# Reading a nanobody's interface with a PLAT domain

The target, from a PLAT domain-containing protein: MANISRIDVRIATGNRSGAGTNGHIFIGACGREFVIDSSDDDFERGADRTYTLGAGGNVSHKEFNDPRNPQLNTGHLTRFPVYLRFEPAGDHADWNLEQVDITVNPGENQVKYTTLASGPNLWLGQNYGKMIYLKGT

The starting binder, a nanobody: EVQLVESGGGLVQPGRSLTLSCAASGFTSDAHGTGWYRQAPGKQRELVAAIQGRNLYYADSVKGRFTISRDNAKNSIYLQMNSLRPEDTALYYCAALILVTNDFETYWGQGTQVTVSS

Folding the sequences together gives this model.
């Protein structure tokens, strides 16, 4: 078991009409839920961005959005599901998810997760389901 | 309008107990995260205790001495502080991460002073 210092989350939005969203994306791990929010337009059509939680992080709201605060460890990863959750907002109720990859502790004792399915036909939203579990790789 | 109002701070002797309260208003669902931070003079603000869902989290320096709890009927969050030490002296802030309209924002109270001194 190792302390979790950093979680990298790559999220790619599909490059098709209506793919983007202003809704909210969360990553579940270790029994915690992290909100993926930055100063960028995070989930516009064709976006492909990496978000870092914890050390060197570029994600907002670090007071409640940091795996070091309180400190999590890699032993917690197997005790809880690892997932992405989409909560629709406004007029863009659906989101085309091209890819999500998660790397816990990149470089040192790293653990990776990815989607079981990917774009171009992966839609999340009110009419498609709001959650996708991620698989360890 | 989201408001967080702390109360219950004061001057206490080492080894004594104190209960802080945070009255919350202006939102209708549970916050994404709620907790207590503290800031001593000349130091950075640090997390003391937090609630996310039904899970409770504590800084190592307060584990076993402090207890965070929530009373949904009173829309309030509490910090029970036992076995207080001089190093617990700080301005204590209630904080919450809340979805308002389409944006997440962290809201802070104005703080309540806790002074632990002989």
């Amino acid at each position: 078991m190792a302390n979790i210092s950093r979680i990298d989350v790559r999220i790619a939005t599909g490059n098709r009409s209506g793919a983007g969203t202003n809704g909210h994306i969360f990553i579940g791990a270790c029994g915690r839920e992290f909100v993926i929010d930055s100063s960028d337009d995070d989930f516009e059509r064709g976006a492909d961005r990496t978000y870092t939680l914890g050390a060197g992080g570029n994600v907002s709201h670090k007071e409640f959005n940091d795996p070091r605060n309180p400190q999590l460890n890699t032993g917690h990863l197997t005790r809880f599901p690892v997932y992405l959750r989409f909560e629709p907002a406004g007029d863009h109720a659906d989101w085309n998810l091209e890819q999500v990859d998660i790397t816990v502790n990149p470089g040192e004792n790293q653990v990776k997760y990815t989607t079981l399915a990917s774009g171009p036909n992966l839609w999340l939203g009110q009419n498609y389901g709001k959650m996708i579990y991620l698989k360890g790789t | 309008e989201v408001q967080l109002v702390e109360s219950g701070g004061g001057l206490v002797q080492p080894g004594r107990s104190l209960t802080l309260s945070c009255a919350a208003s202006g939102f209708t669902s549970d916050a994404h995260g709620t907790g207590w931070y503290r800031q001593a003079p000349g130091k950075q603000r640090e997390l003391v205790a937090a609630i996310q869902g039904r899970n409770l989290y504590y800084a190592d320096s307060v584990k076993g001495r402090f207890t965070i709890s929530r009373d949904n009927a009173k829309n309030s969050i509490y910090l029970q502080m036992n076995s207080l030490r001089p190093e617990d002296t700080a301005l204590y802030y209630c904080a919450a991460l809340i979805l308002v309209t389409n944006d997440f924002e962290t809201y802070w109270g104005q703080g309540t002073q806790v002074t632990v001194s002989s």

The site spans target strands carrying His24, Phe26, Arg32, Glu33 and Val35, and loops carrying Gly31, His61, Glu63, Phe64, Asn69 and Pro70. The binder meets it with all three CDR loops and part of its framework. Numbering is sequential along each chain and follows no antibody scheme.

None of these binders has been made or tested, so the structures and binding effects are all predictions. Each mutant is built on and compared with the reference, the best design so far.

## Around the target's Phe64

Does methionine in place of the binder's Ala95 favour binding or disfavour it? It strongly disfavours it, by prediction. This CDR3 alanine rests against target Phe64, whereas the mutant has no reliable placement on the target. The space probably fits a methyl group and cannot take a long side chain.

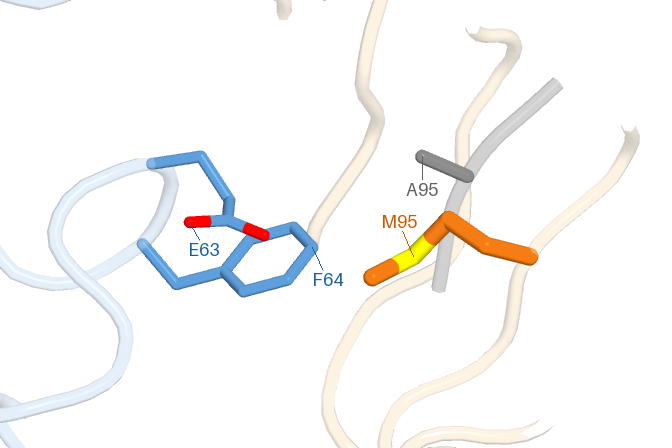
Methionine (orange) in place of Ala95 (gray), with target Glu63 and Phe64 (blue). Throughout, dashed lines are the polar contacts of just the one model drawn; some don't hold up in repeat predictions, and the text doesn't count them.

Tyrosine in place of Gly33, in CDR1: good idea or bad idea? Neither, really. Predicted binding holds steady, and the reference stands. Glycine only grazes target Phe64, while tyrosine packs against it, and some contacts appear elsewhere. But binder His32 loses its hydrogen bond to target Glu33, and binder Tyr37 loses its bond to target Asn69 and its packing on Glu63. Gains and losses may cancel.

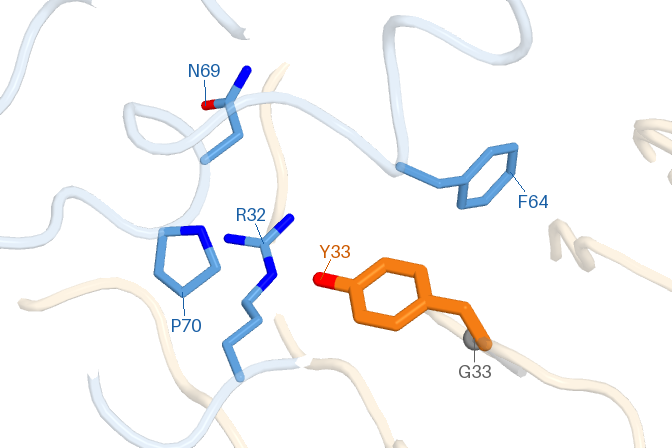
Tyrosine in place of Gly33, with target Arg32, Phe64, Asn69 and Pro70.

How would binding shift with isoleucine in place of Gly33? It is predicted to strengthen, and this mutant becomes the reference. Isoleucine also reaches target Phe64, and binder Gln52 gains packing on target Glu33, with no contact given up. A medium-sized hydrophobic side chain seems to fill the gap without disturbing its neighbours as tyrosine does.

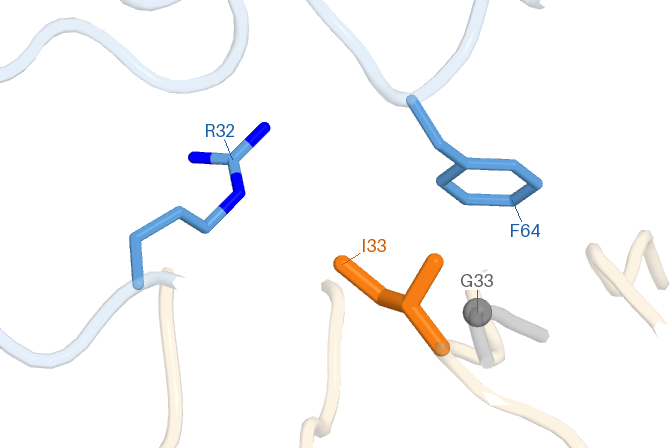
Isoleucine in place of Gly33, with target Arg32 and Phe64.

Is binding gained or reduced with isoleucine in place of Ala96, in CDR3? Sharply reduced, in the model. Alanine hardly meets target Phe64, yet the mutant yields no trustworthy complex. So faint a contact does not explain the loss; perhaps the branched side chain strains the base of the loop.

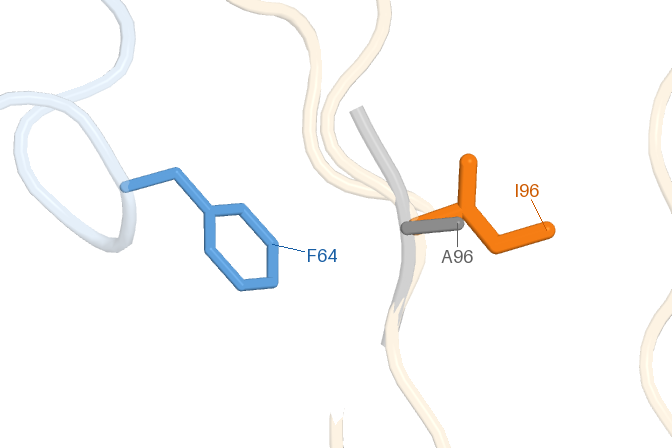
Isoleucine in place of Ala96, laid onto the reference's pose, with target Phe64.

Does alanine in place of Thr34, in CDR1, help binding or hinder it? It helps, by prediction, and joins Ile33 in the reference. Both side chains merely brush target Phe64, and binder Phe104 even loses a backbone hydrogen bond to target His61. The contacts leave this gain unexplained.

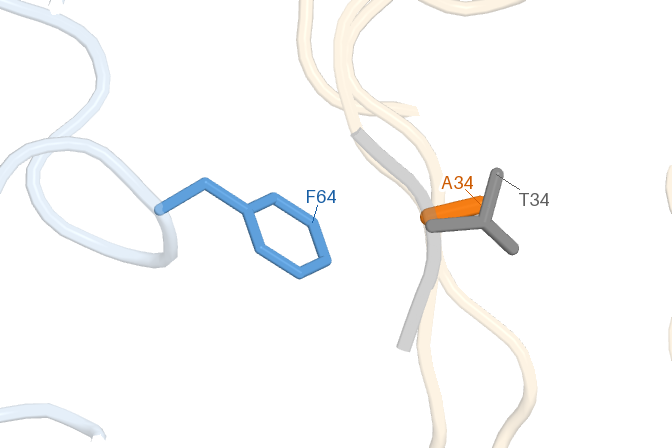
Alanine in place of Thr34, with target Phe64.

## The strand surface at His24 and Phe26

Asparagine in place of the binder's His32: good idea or bad idea? Bad idea; computed binding drops steeply. This CDR1 histidine lies against target Phe26, Glu33 and Val35 and hydrogen-bonds to the Glu33 backbone. With asparagine, the binder cannot be positioned with any certainty. A small amide can form hydrogen bonds, but probably cannot replace the ring's packing.

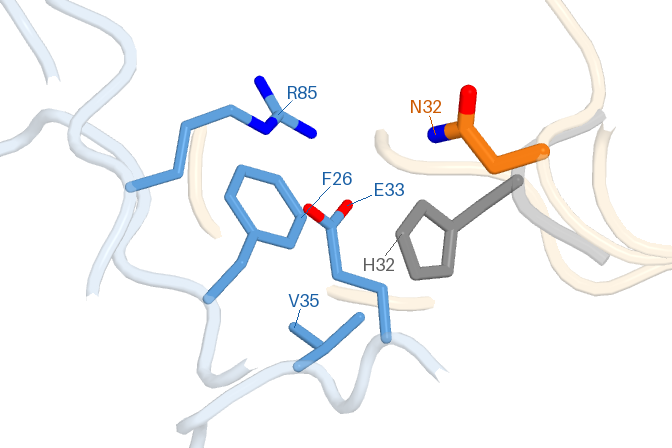
Asparagine in place of His32, laid onto the reference's pose, with target Phe26, Glu33, Val35 and Arg85.

How would binding respond to aspartate in place of Asn102, in CDR3? It is expected to stay about the same, so asparagine remains. Asparagine hydrogen-bonds to target His24, which the similarly sized but charged aspartate only skims. That bond appears to contribute little.

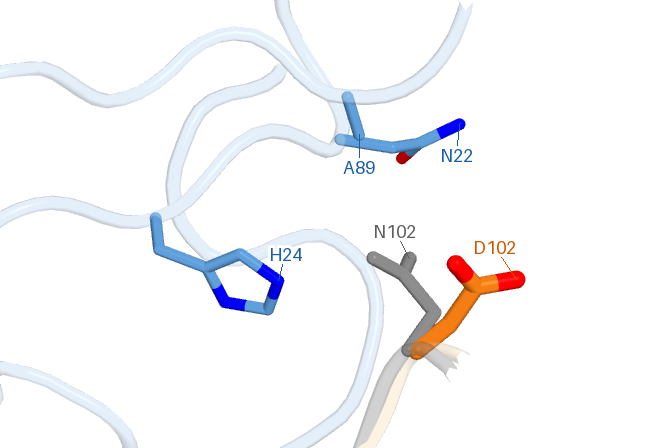
Aspartate in place of Asn102, with target Asn22, His24 and Ala89.

Is binding gained or reduced with leucine in place of the binder's His32? Reduced, the prediction says, though less than with asparagine. Leucine keeps the hydrophobic contacts with target Phe26 and Val35 but neither packs against nor bonds to Glu33. Elsewhere, binder Phe104 regains its backbone bond, while binder Tyr57 and Thr106 shed contacts. Together, these mutants suggest that histidine suits the spot by offering both packing and a polar group.

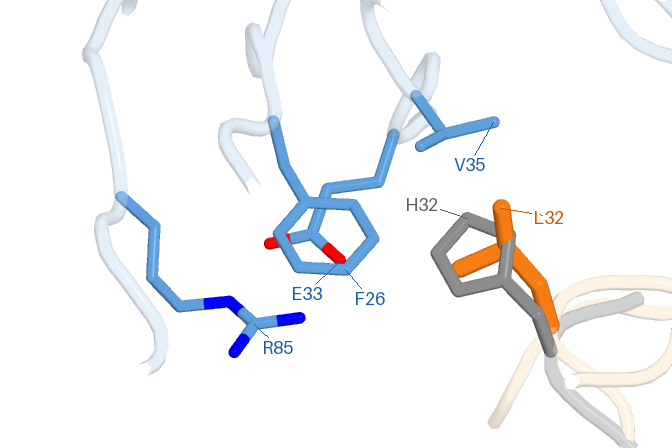
Leucine in place of His32, with target Phe26, Glu33, Val35 and Arg85.

## CDR2 and the target's Arg32

Glutamate in place of the binder's Tyr57: a good move or a bad one? Neither; modelled binding holds, and the reference is kept. Tyrosine packs against target Arg32, Pro70 and Leu72 and hydrogen-bonds to the backbones of Gly31 and Arg32. Glutamate retains the Pro70 contact and forms a salt bridge with Arg32, apparently an even trade.

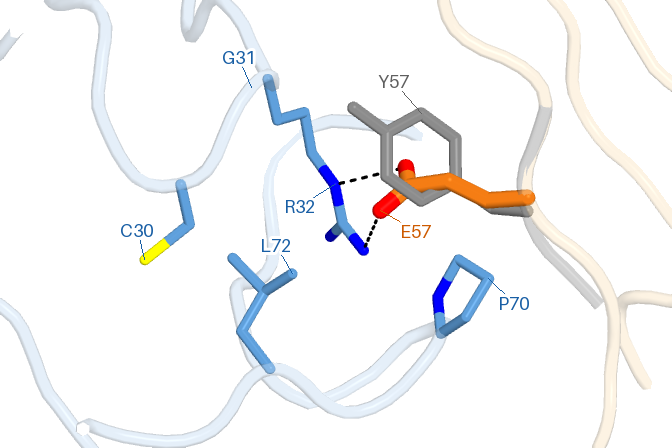
Glutamate in place of Tyr57, with target Gly31, Arg32, Pro70 and Leu72.

Does isoleucine in place of the neighbouring Tyr58 favour binding or disfavour it? Neither, it seems from the prediction, and the edit is set aside. Tyrosine scarcely reaches target Pro70, and isoleucine makes no lasting contact. Although binder Tyr57 slips off target Leu72, position 58 looks peripheral.

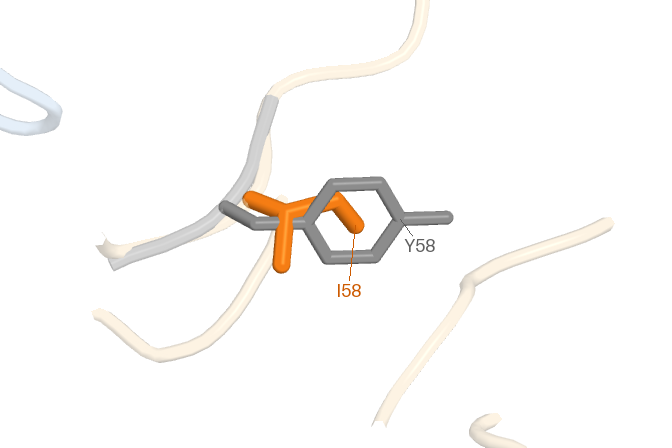
Isoleucine in place of Tyr58, with no target residue near enough to draw.

How would binding shift if the binder took on histidine in place of Gln52? It is predicted to weaken greatly. Glutamine packs against target Glu33 and hydrogen-bonds to its backbone. Histidine touches target Arg32 and Glu33 but lacks that bond, and binder His32 and Tyr57 lose contacts too. The rigid ring probably cannot reproduce the flexible amide's geometry and may displace its neighbours.

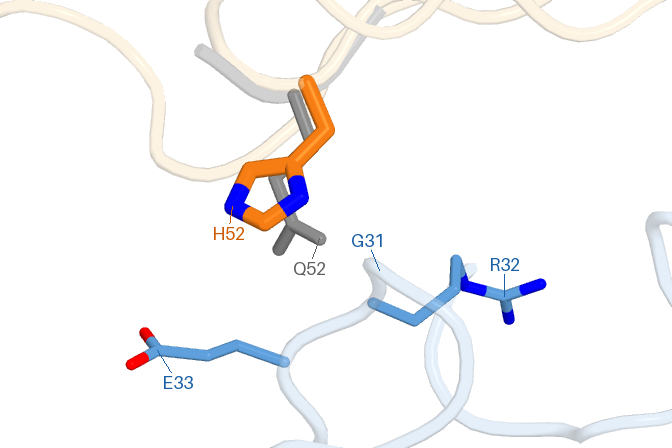
Histidine in place of Gln52, with target Gly31, Arg32 and Glu33.

## Along CDR3

Is binding gained or reduced with glutamine in place of the binder's Asn102? Neither; computed binding is about level, and asparagine stays. The longer amide gives up the hydrogen bond to target His24 and only brushes His24, Ala89 and Gly90. As with aspartate, the bond seems dispensable.

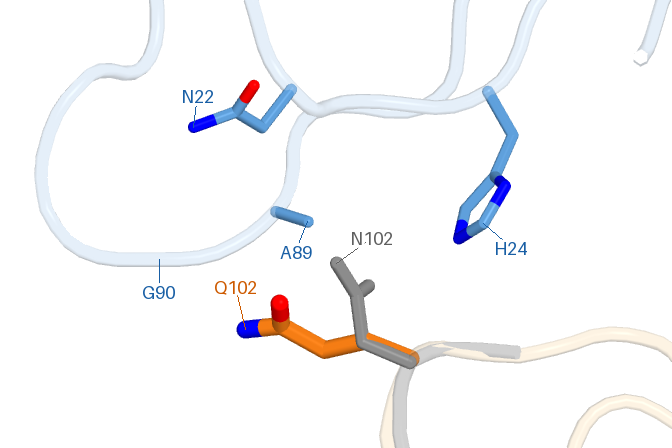
Glutamine in place of Asn102, with target Asn22, His24, Ala89 and Gly90.

Tyrosine in place of the binder's Thr106: good idea or bad idea? Bad idea, with a large fall in predicted binding. Threonine hydrogen-bonds to target Glu63 and nestles against Glu63 and Phe64. The mutant has no convincing bound arrangement, plausibly because a bulky ring cannot sit so close to this target loop.

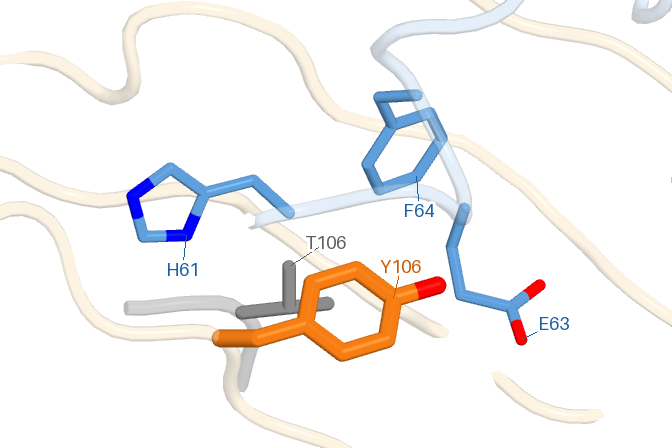
Tyrosine in place of Thr106, with target His61, Glu63 and Phe64.

## From the target's Phe64 to Pro70

Does methionine in place of Gly35, in CDR1, favour binding or disfavour it? It disfavours it in the model. Glycine has little contact with target Phe64, whereas methionine packs against it, as binder Trp108 now does. However, binder Tyr37 loses its packing on target Glu63 and Phe64, and binder Asn102 its bond to target His24. Methionine may be crowding out a better-placed Tyr37.

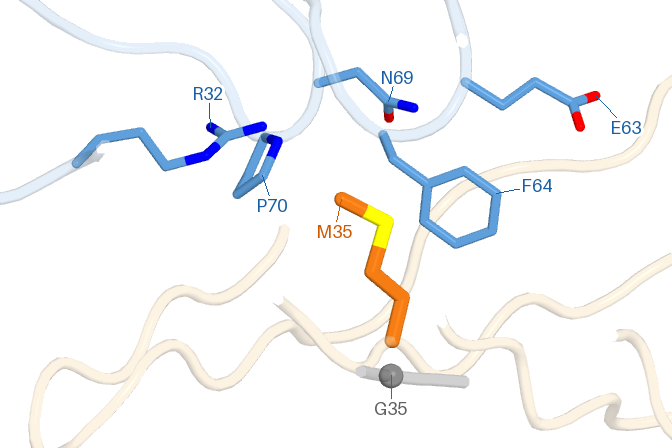
Methionine in place of Gly35, with target Arg32, Glu63, Phe64, Asn69 and Pro70.

How would binding shift with isoleucine in place of the binder's Tyr57? It is expected to strengthen, and the edit is kept. Isoleucine preserves the packing on target Arg32 and Pro70 while giving up Leu72 and the hydrogen bonds to the target's backbone. Binder His32 now bonds to target Glu33's side chain instead of its backbone, and binder Thr106 loses packing on target Phe64. Since tyrosine and glutamate fare alike, compact nonpolar packing may matter more here than polar bonds, though the contacts do not settle it.

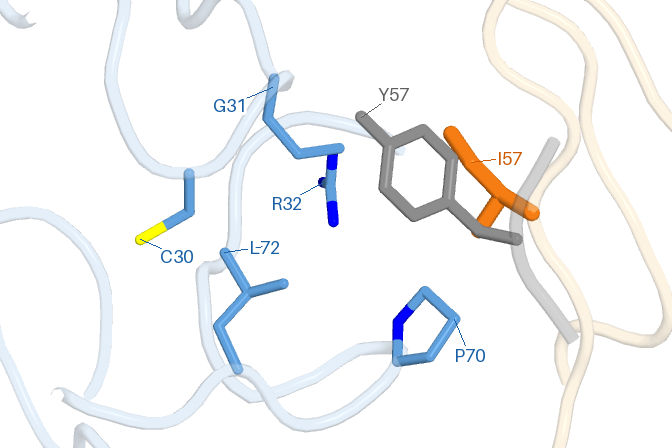
Isoleucine in place of Tyr57, with target Gly31, Arg32, Pro70 and Leu72.

## The whole interface

The best design carries isoleucine in place of Gly33, alanine in place of Thr34 and isoleucine in place of Tyr57. Its interface is modelled with confidence, and it is predicted to bind far better than the start.

Its sequence: EVQLVESGGGLVQPGRSLTLSCAASGFTSDAHIAGWYRQAPGKQRELVAAIQGRNLIYADSVKGRFTISRDNAKNSIYLQMNSLRPEDTALYYCAALILVTNDFETYWGQGTQVTVSS

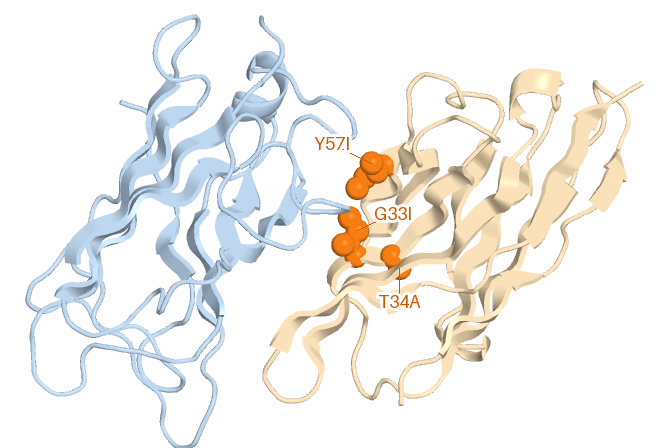
The final complex, with the target pale blue, the binder pale orange and side chains that differ from the start as orange spheres.

What does this target want from a binder? The predictions favour a fitted hydrophobic surround for target Phe64, supplied by binder Ile33, Tyr37, Ala95 and Leu97. On the target's strands, they favour a ring that can hydrogen-bond at binder position 32, a flexible amide at 52 and a compact hydrophobic side chain at 57. Alanine is preferred to threonine at 34. Binder Leu47, Asn55, Leu99, Phe104 and Trp108 also form the interface, though no edit probes them, while positions 58 and 102 tolerate the changes tried.

The predictions argue against bulk at binder positions 35, 95, 96 and 106, and against edits that cost positions 32 or 52 their hydrogen bonds to target Glu33.